Designing a minibinder against a DUF6916 protein from Rhodobacterales

The target was a DUF6916 domain-containing protein from Rhodobacterales, or possibly one domain of it.

Target sequence: MDQDFTISDFQPQLKSPFSLVLGEEELALDLVEVTPKGQGARDGGAFALLWEGPLDPILDQGVYAMKSKALGQFEVFIVPVGQVDDVTQYEAVFT

The site lay mostly on strands, which supplied the hydrophobic V63, F77, V79, P80, V81, A92 and V93, along with G62 and the charged K37, E75 and E91. Loops added M1, D2, D60, Q61 and T95. The binder, 89 residues long, met this surface mainly with its first two helices.

Starting binder: SEEERREEKRRLLEEMVEALLYIYVSRGYSKEELKEILKVQSKKLFEDGKRFFDELSDEEIKEIIKETFEEFFKDYEDIDVEEILRGIQ

A model of the two together, with the target as the first chain:
Amino acid sequence: MDQDFTISDFQPQLKSPFSLVLGEEELALDLVEVTPKGQGARDGGAFALLWEGPLDPILDQGVYAMKSKALGQFEVFIVPVGQVDDVTQYEAVFT
Amino acid sequence: SEEERREEKRRLLEEMVEALLYIYVSRGYSKEELKEILKVQSKKLFEDGKRFFDELSDEEIKEIIKETFEEFFKDYEDIDVEEILRGIQ
């Protein structure tokens, strides 16, 4: 949300582990899609990220601390967008 | 400066609202389904604005949500932003 990320920061992270920091706990998420979304204010254009997490818990939409080994910790607005094949899907859009 | 930080927070809230709209508009809902989803989501956006942008007043948050929806949907004939946002007025 407040980072100068581009789509190319996330493309190498496909299938890499991410986690959401939830107080003293973490929730593992897998980055499964990185999709360009055309022009935006952001260098490199707007893009969408899709993560998969466990069926339970289902996180409400909101701003969360996300982290990965490659990208460190950052804040991101994510939205639960559905459940398929034993996973919950979350989407973020960087515009 | 404090004014620059506050303006940055206003921009971040606009980006959060735009992100939510991009997400739901792109998912193939009918106009009636989208309208009902956005009525629910506008209330959540207001609560998220208060939670994550406590530097902004309730009125500033409502104004930003309204202006962002209006700009996003300005070319959509059948989306009544005033109706969608009634629950946060």
């Amino acid at each position: 949300m407040d980072q100068d990320f581009t789509i190319s920061d996330f493309q190498p992270q496909l299938k890499s582990p991410f986690s959401l920091v939830l107080g003293e706990e973490e929730l593992a998420l897998d980055l499964v899609e990185v999709t360009p979304k055309g022009q935006g204010a952001r260098d490199g254009g707007a893009f969408a990220l899709l993560w998969e997490g466990p069926l339970d818990p289902i996180l409400d939409q909101g701003v969360y601390a996300m982290k990965s080994k490659a990208l460190g910790q950052f804040e991101v607005f994510i939205v639960p967008v559905g459940q398929v094949d034993d996973v919950t899907q979350y989407e973020a859009v960087f515009t | 400066s404090e004014e620059e930080r506050r303006e940055e927070k206003r921009r971040l809230l606009e980006e959060m609202v735009e992100a939510l709209l991009y997400i739901y508009v792109s998912r193939g809902y009918s106009k009636e389904e989208l309208k009902e989803i956005l009525k629910v989501q506008s209330k959540k956006l207001f609560e998220d604005g208060k939670r994550f942008f406590d530097e902004l007043s309730d009125e500033e948050i409502k104004e930003i949500i309204k202006e962002t929806f209006e700009e996003f949907f300005k070319d959509y004939e059948d989306i009544d932003v005033e109706e969608i946002l009634r629950g946060i007025q």

Nothing here was measured: the structures and binding effects were all computational predictions. Every replacement was made in the binder, and each candidate was built on and compared with the best design so far, the incumbent.

1. The first candidate combined A19→W and I23→R in helix 1. A19 had rested on target V93, and I23 on target V79, E91 and V93. The pair was likely a major setback for binding. The model could not place the binder with any confidence, so no new contacts could be read. A bulky ring and a long charged chain may have been too much for a close hydrophobic fit, though their effects could not be separated.

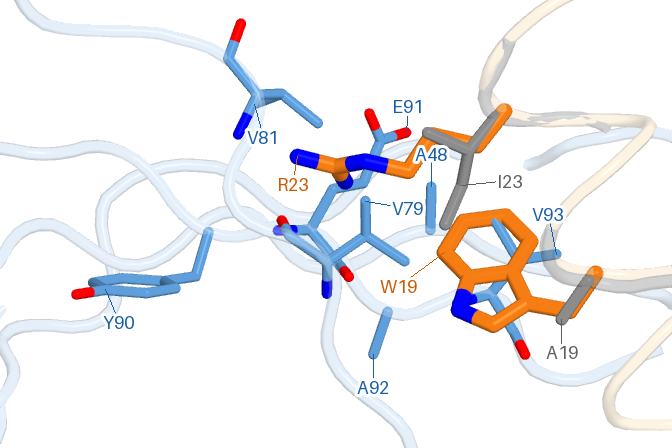
A19→W and I23→R laid onto the earlier pose near target V79, E91 and V93, with old side chains gray, new ones orange and target residues blue. These views use one predicted model apiece and draw its polar contacts as dashes; the description keeps to bonds found in a majority of the models.

2. M16→S came with K44→R. The methionine had lain against target F77, and the lysine, in helix 2, against target Q61. In short, the prediction was worse binding. Both new residues kept those partners, while binder K9 gained a salt bridge to target E75 and binder F53 reached target V63. A polar serine might suit an aromatic neighbour poorly, but the contacts did not explain the loss.

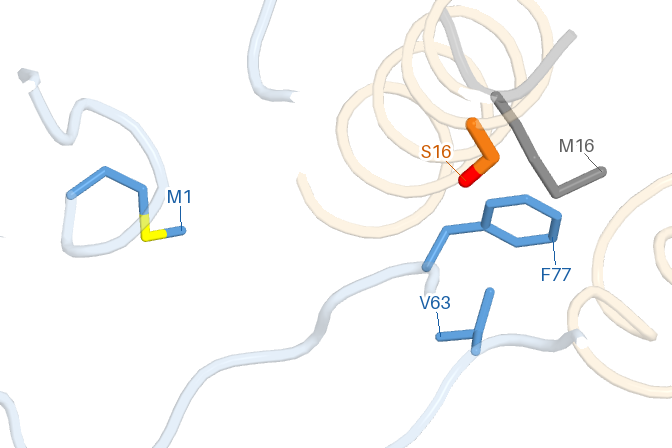
M16→S beside target M1, V63 and F77.

3. Q41→N and F52→H altered helix 2, where Q41 had hydrogen-bonded to target Q61 and F52 had covered target G62 and V63. With both in place, the predicted result was essentially no change in binding. The shorter N41 only grazed target Q61, whereas H52 stayed on target V63 and hydrogen-bonded to target E75. One polar contact may have paid for the other.

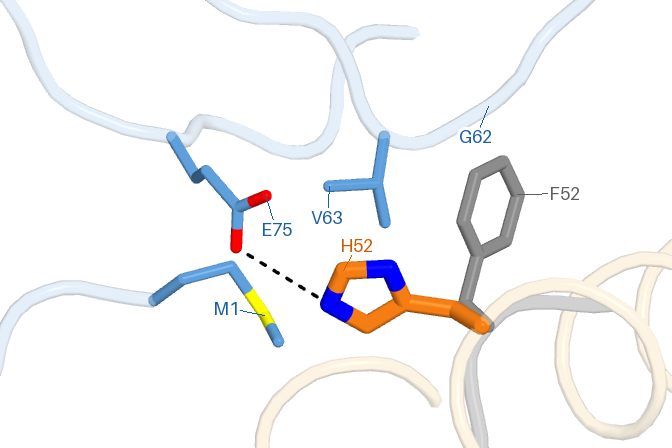
F52→H with target G62, V63 and E75.

4. R27→D reversed a charge in the loop after helix 1. The arginine had leaned on target V81 and formed a salt bridge with target E91. Predicted binding by this variant trailed the incumbent's. The aspartate lost both interactions and put its negative charge close to target E91. Trading attraction for repulsion was the probable cause, together with the loss of the long side chain that had reached the valine.

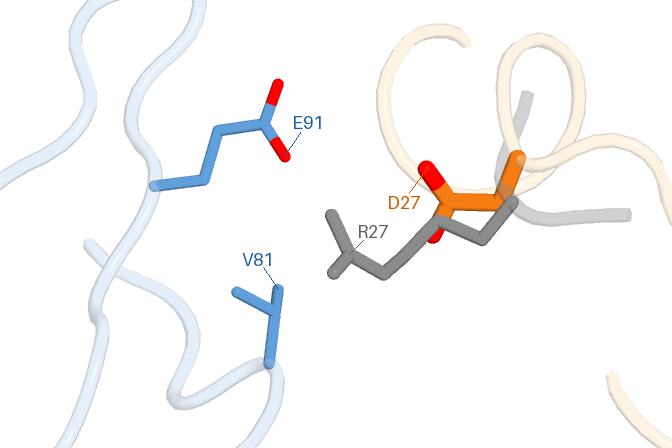
R27→D near target V81 and E91.

5. K44→T and D48→E changed two neighbours of target Q61, which the lysine had lain against and the aspartate had hydrogen-bonded to. According to the model, the pair likely diminished binding. E48 kept the hydrogen bond and added some packing, but T44 scarcely reached the glutamine. That suggested the short threonine as the liability, although neither replacement was tested alone.

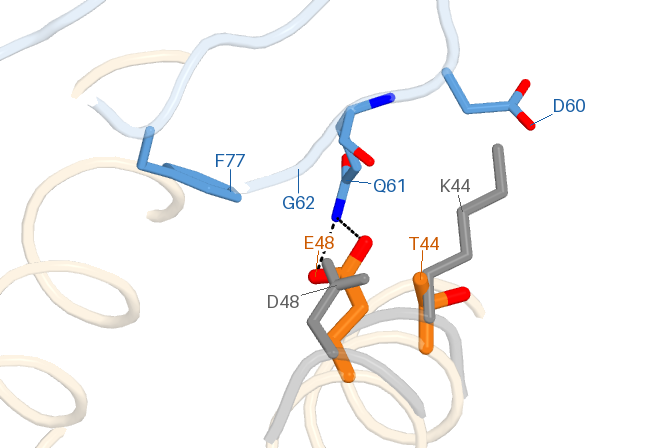
K44→T and D48→E around target D60, Q61 and G62.

6. M16→A and S26→G trimmed two helix 1 side chains. M16 had contacted target F77, while S26 had only brushed target K37. The combination was likely a wash for binding. A16 still met target F77, and G26 had no lasting partner. Binder E15 gained a hydrogen bond to the backbone of target T95, and binder F53 touched target V63. The full length of the methionine seemed dispensable, unless those gains masked a cost.

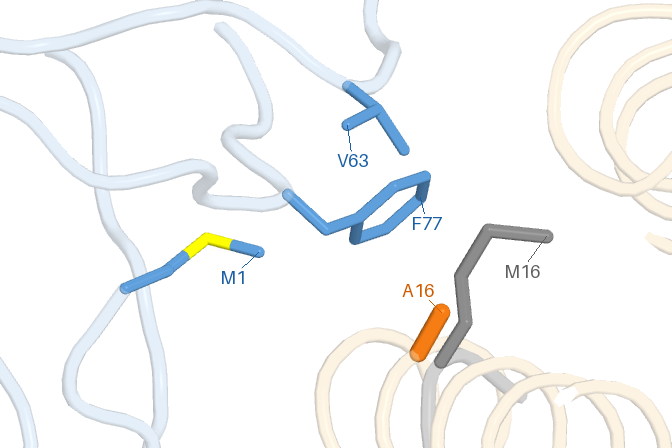
M16→A facing target M1, V63 and F77.

7. Y24→I was paired with K44→D. The tyrosine had sat on target V79, and the lysine against target Q61. The model's verdict was likely weaker binding. I24 made no persistent contact, D44 hardly touched target Q61, and binder R27 lost its hold on both target V81 and E91. The shorter side chains apparently failed to span the gap, with consequences beyond their own positions.

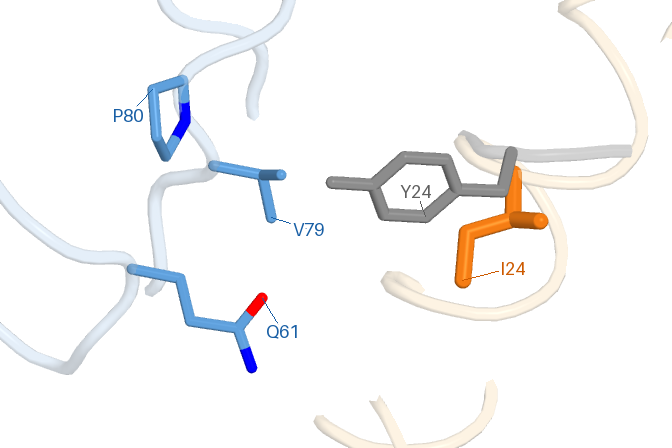
Y24→I near target Q61, V79 and P80.

8. Y22→F and F52→V came next. Y22 had contacted target V93 and T95, and F52 target G62 and V63. For a binder carrying both, the expected result was a loss of binding strength. F22 retained only target V93 and V52 only target V63, while binder K44 came away from target Q61. Thinner packing in both helices was a plausible reason, but the blame could not be divided.

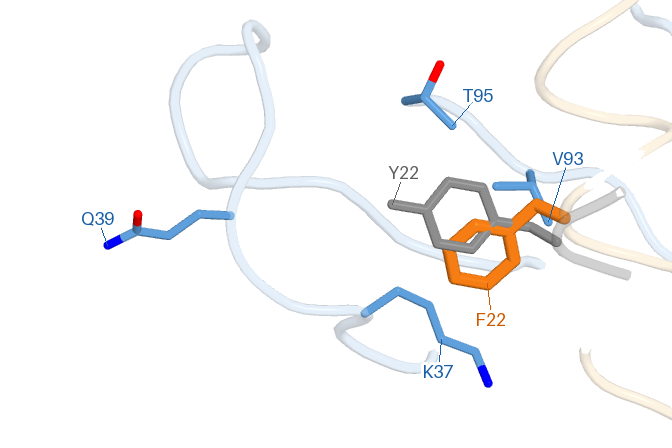
Y22→F among target K37, Q39, V93 and T95.

9. F53→K replaced a loop phenylalanine that had touched target M1. Modelled binding by this variant resembled that of the incumbent. The lysine found no stable partner, and the interface rearranged. Binder M16 and R51 reached target V63, and R51 formed a salt bridge with target E75. Meanwhile binder Q41 lost its hydrogen bond to target Q61, and binder F52 left target G62 and V63. Gains and losses may have cancelled.

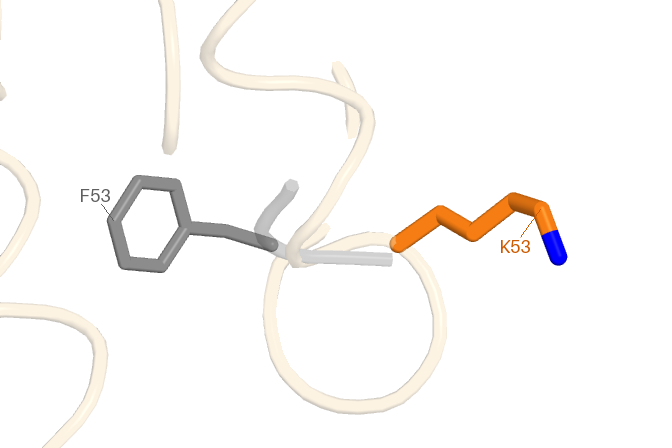
F53→K with the old binder laid onto the new pose and no target residue near enough to draw.

10. F52→I was tested alone, replacing the ring that had spanned target G62 and V63. By the model's account, it likely weakened binding. Isoleucine touched only target V63. Histidine had also given up the glycine contact, in a candidate with no predicted penalty, so that loss was probably not the whole explanation. A branched aliphatic chain may have offered neither a ring's broad face nor any polar compensation.

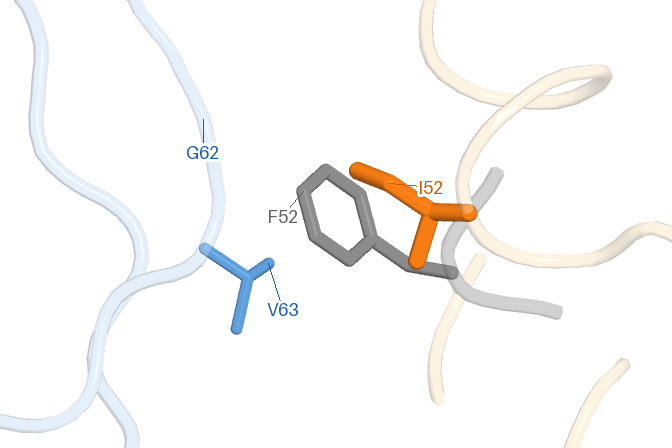
F52→I against target G62 and V63.

11. A19→V and F52→M changed the residues resting, respectively, on target V93 and on target G62 and V63. Together they were likely a setback for binding. V19 contacted target F77 instead of V93, and M52 kept only target V63. The switch of partner hinted that position 19 had little spare room, though the methionine could equally have been responsible.

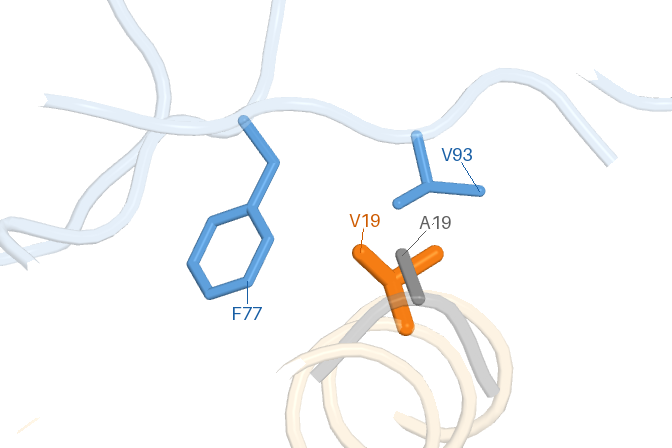
A19→V near target F77 and V93.

12. D48→N was combined with G87→R. D48 had hydrogen-bonded to target Q61, while G87, in a loop, had no regular target contact. The forecast was little or no change in binding. N48 bonded to both the side chain and backbone of target Q61, and R87 stayed unengaged. Binder Y24 and Q41 gained hydrogen bonds to target P80 and Q61, respectively, and binder M16 reached target M1. Binder K44 and F52, however, lost target Q61 and G62, perhaps offsetting the gains.

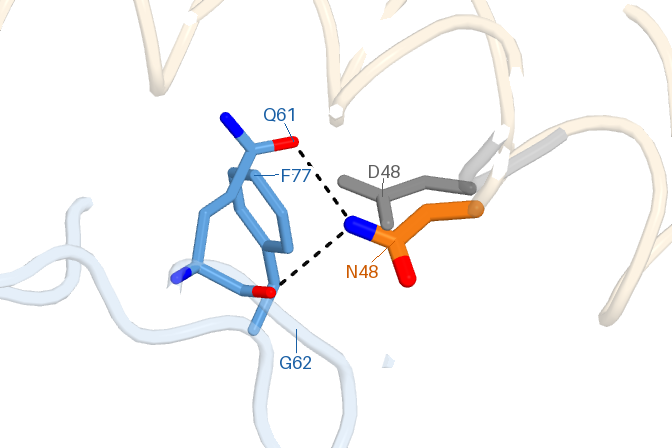
D48→N with target Q61, G62 and F77.

13. Y24→F and F52→E altered the residue on target V79 and the one across target G62 and V63. With both adopted, the predicted result was improved binding, and this candidate became the incumbent. F24 stayed on target V79, and E52 touched target V63. Removing a hydroxyl while keeping the ring could have suited the hydrophobic valine. Still, no new contact accounted for the gain, and neither replacement could be credited alone.

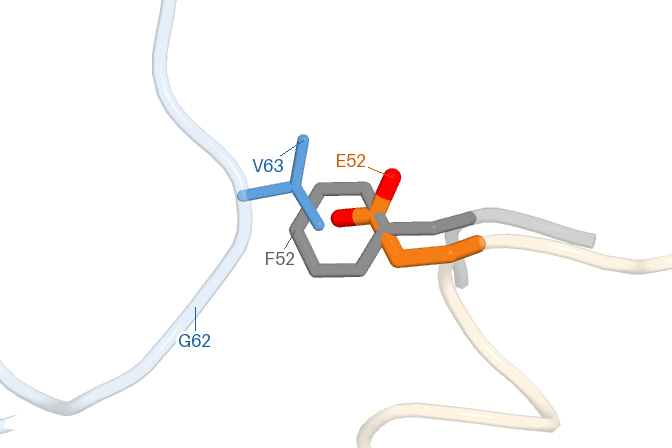
F52→E beside target G62 and V63.

14. Y22→I replaced a tyrosine that, in the new incumbent, contacted target K37, V93 and T95. This variant surpassed the incumbent in predicted binding and was carried forward. Isoleucine kept target K37 and V93 but gave up T95. The gain belonged to this single replacement, and it came with a smaller footprint. Perhaps a compact aliphatic group fitted against the valine and the lysine's hydrocarbon stem better than a ring did.

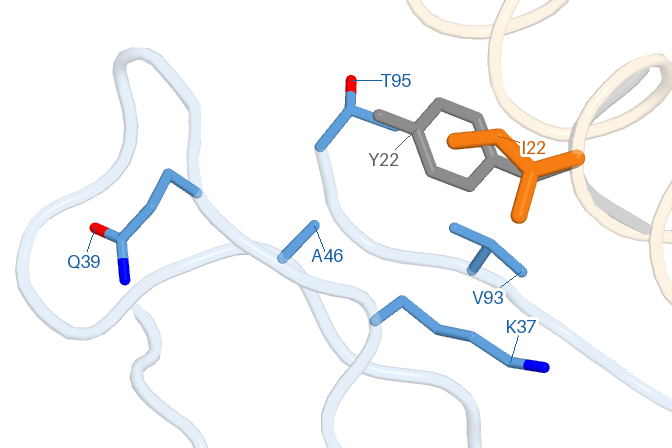
Y22→I among target K37, V93 and T95.

15. L12→E and L20→F changed two helix 1 leucines, the first by now only skimming target M1 and the second lying on target F77. The model indicated that they likely diminished binding greatly. E12 touched target M1 and hydrogen-bonded to its backbone, binder M16 also reached it, and F20 remained on target F77. However, binder I22 and S26 lost target K37, and binder E52 lay near the like-charged target E75. The larger ring may have nudged the helix out of its seat, although the new glutamate could also have contributed.

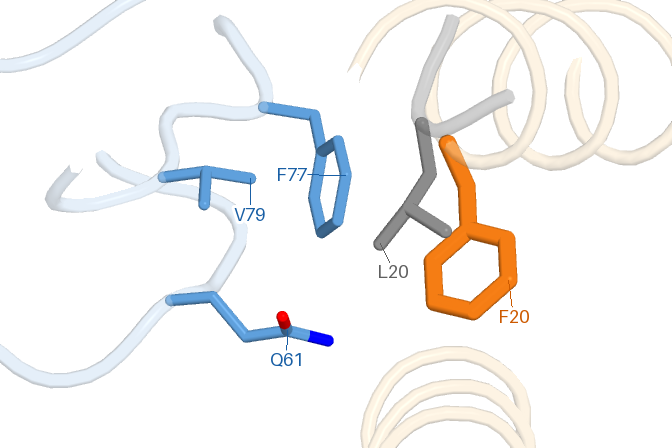
L20→F near target Q61, F77 and V79.

16. A19→L came with R27→Y. The alanine had rested on target V93, and the arginine had contacted target V81 and paired with E91. This was likely a severe setback for binding. The pose shifted, with L19 meeting target F77, as valine had. Y27 kept target V81 and hydrogen-bonded to target Q89, but the salt bridge was gone. Despite new contacts elsewhere, binder E18, I22 and E52 lost target T95, K37 and V63, respectively. Crowding at position 19 and the missing charge were both plausible causes.

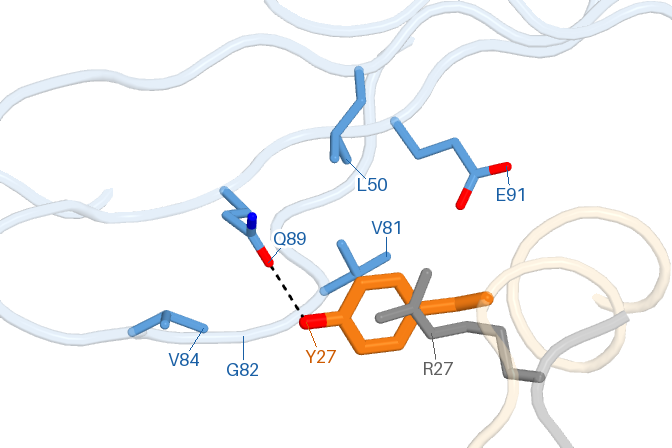
R27→Y near target V81, Q89 and E91.

17. D48→N returned, this time with D54→P. D48 had hydrogen-bonded to target Q61, and the loop residue D54 had no consistent partner. The prediction was better binding, and both replacements were kept. N48 again bonded to the side chain and backbone of target Q61, as an amide that both donates and accepts can do. Binder L20 gained target V79, K44 reached target D60, and the backbone of Q41 bonded to target Q61. P54 stayed off the target but may have stiffened its loop. Since D48→N had appeared earlier in a neutral pair, the gain could not be assigned to it alone.

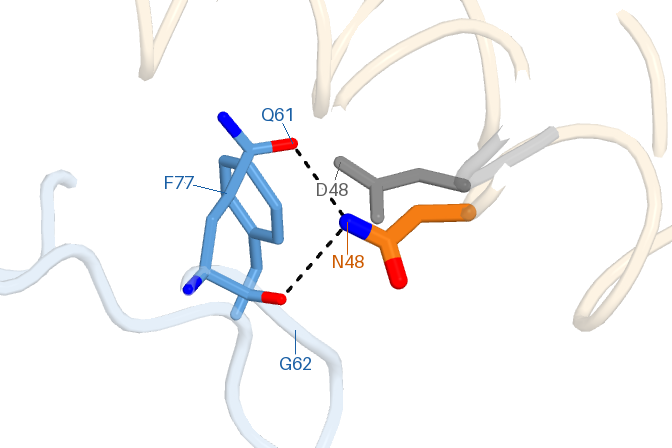
D48→N alongside target Q61, G62 and F77.

Candidate 17 was the best design overall, carrying Y22→I, Y24→F, D48→N, F52→E and D54→P. Its predicted binding was far better than the starting design's, and its interface was modelled with confidence.

Final binder: SEEERREEKRRLLEEMVEALLIIFVSRGYSKEELKEILKVQSKKLFENGKREFPELSDEEIKEIIKETFEEFFKDYEDIDVEEILRGIQ

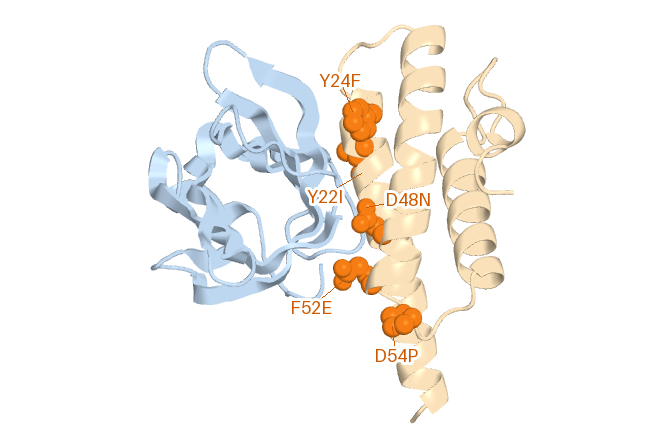
The final complex, with the target pale blue, the binder pale orange and side chains that differ from the start as orange spheres.

The predictions favored a close hydrophobic fit of helix 1 against target F77, V79, V81 and V93. On the binder, that meant alanine at 19, leucine at 20, isoleucines at 22 and 23, and an aromatic ring at 24, with position 16 tolerating alanine as well as methionine. Just beyond the helix, they favored R27, which both covered target V81 and paired with target E91.

Helix 2 was best served by polar side chains. Binder Q41, N48 and the backbone of L45 hydrogen-bonded to target Q61, while K44 formed a salt bridge with target D60. Position 52 accepted histidine or glutamate in paired replacements, although E52 ended up near the like charge of target E75 and was not shown to help by itself.

The predictions argued most directly against aspartate at binder position 27 and isoleucine at 52. Evidence from pairs also counted against enlarging A19 or L20, charging position 23, removing the ring at 24, replacing K44, and putting valine or methionine at 52.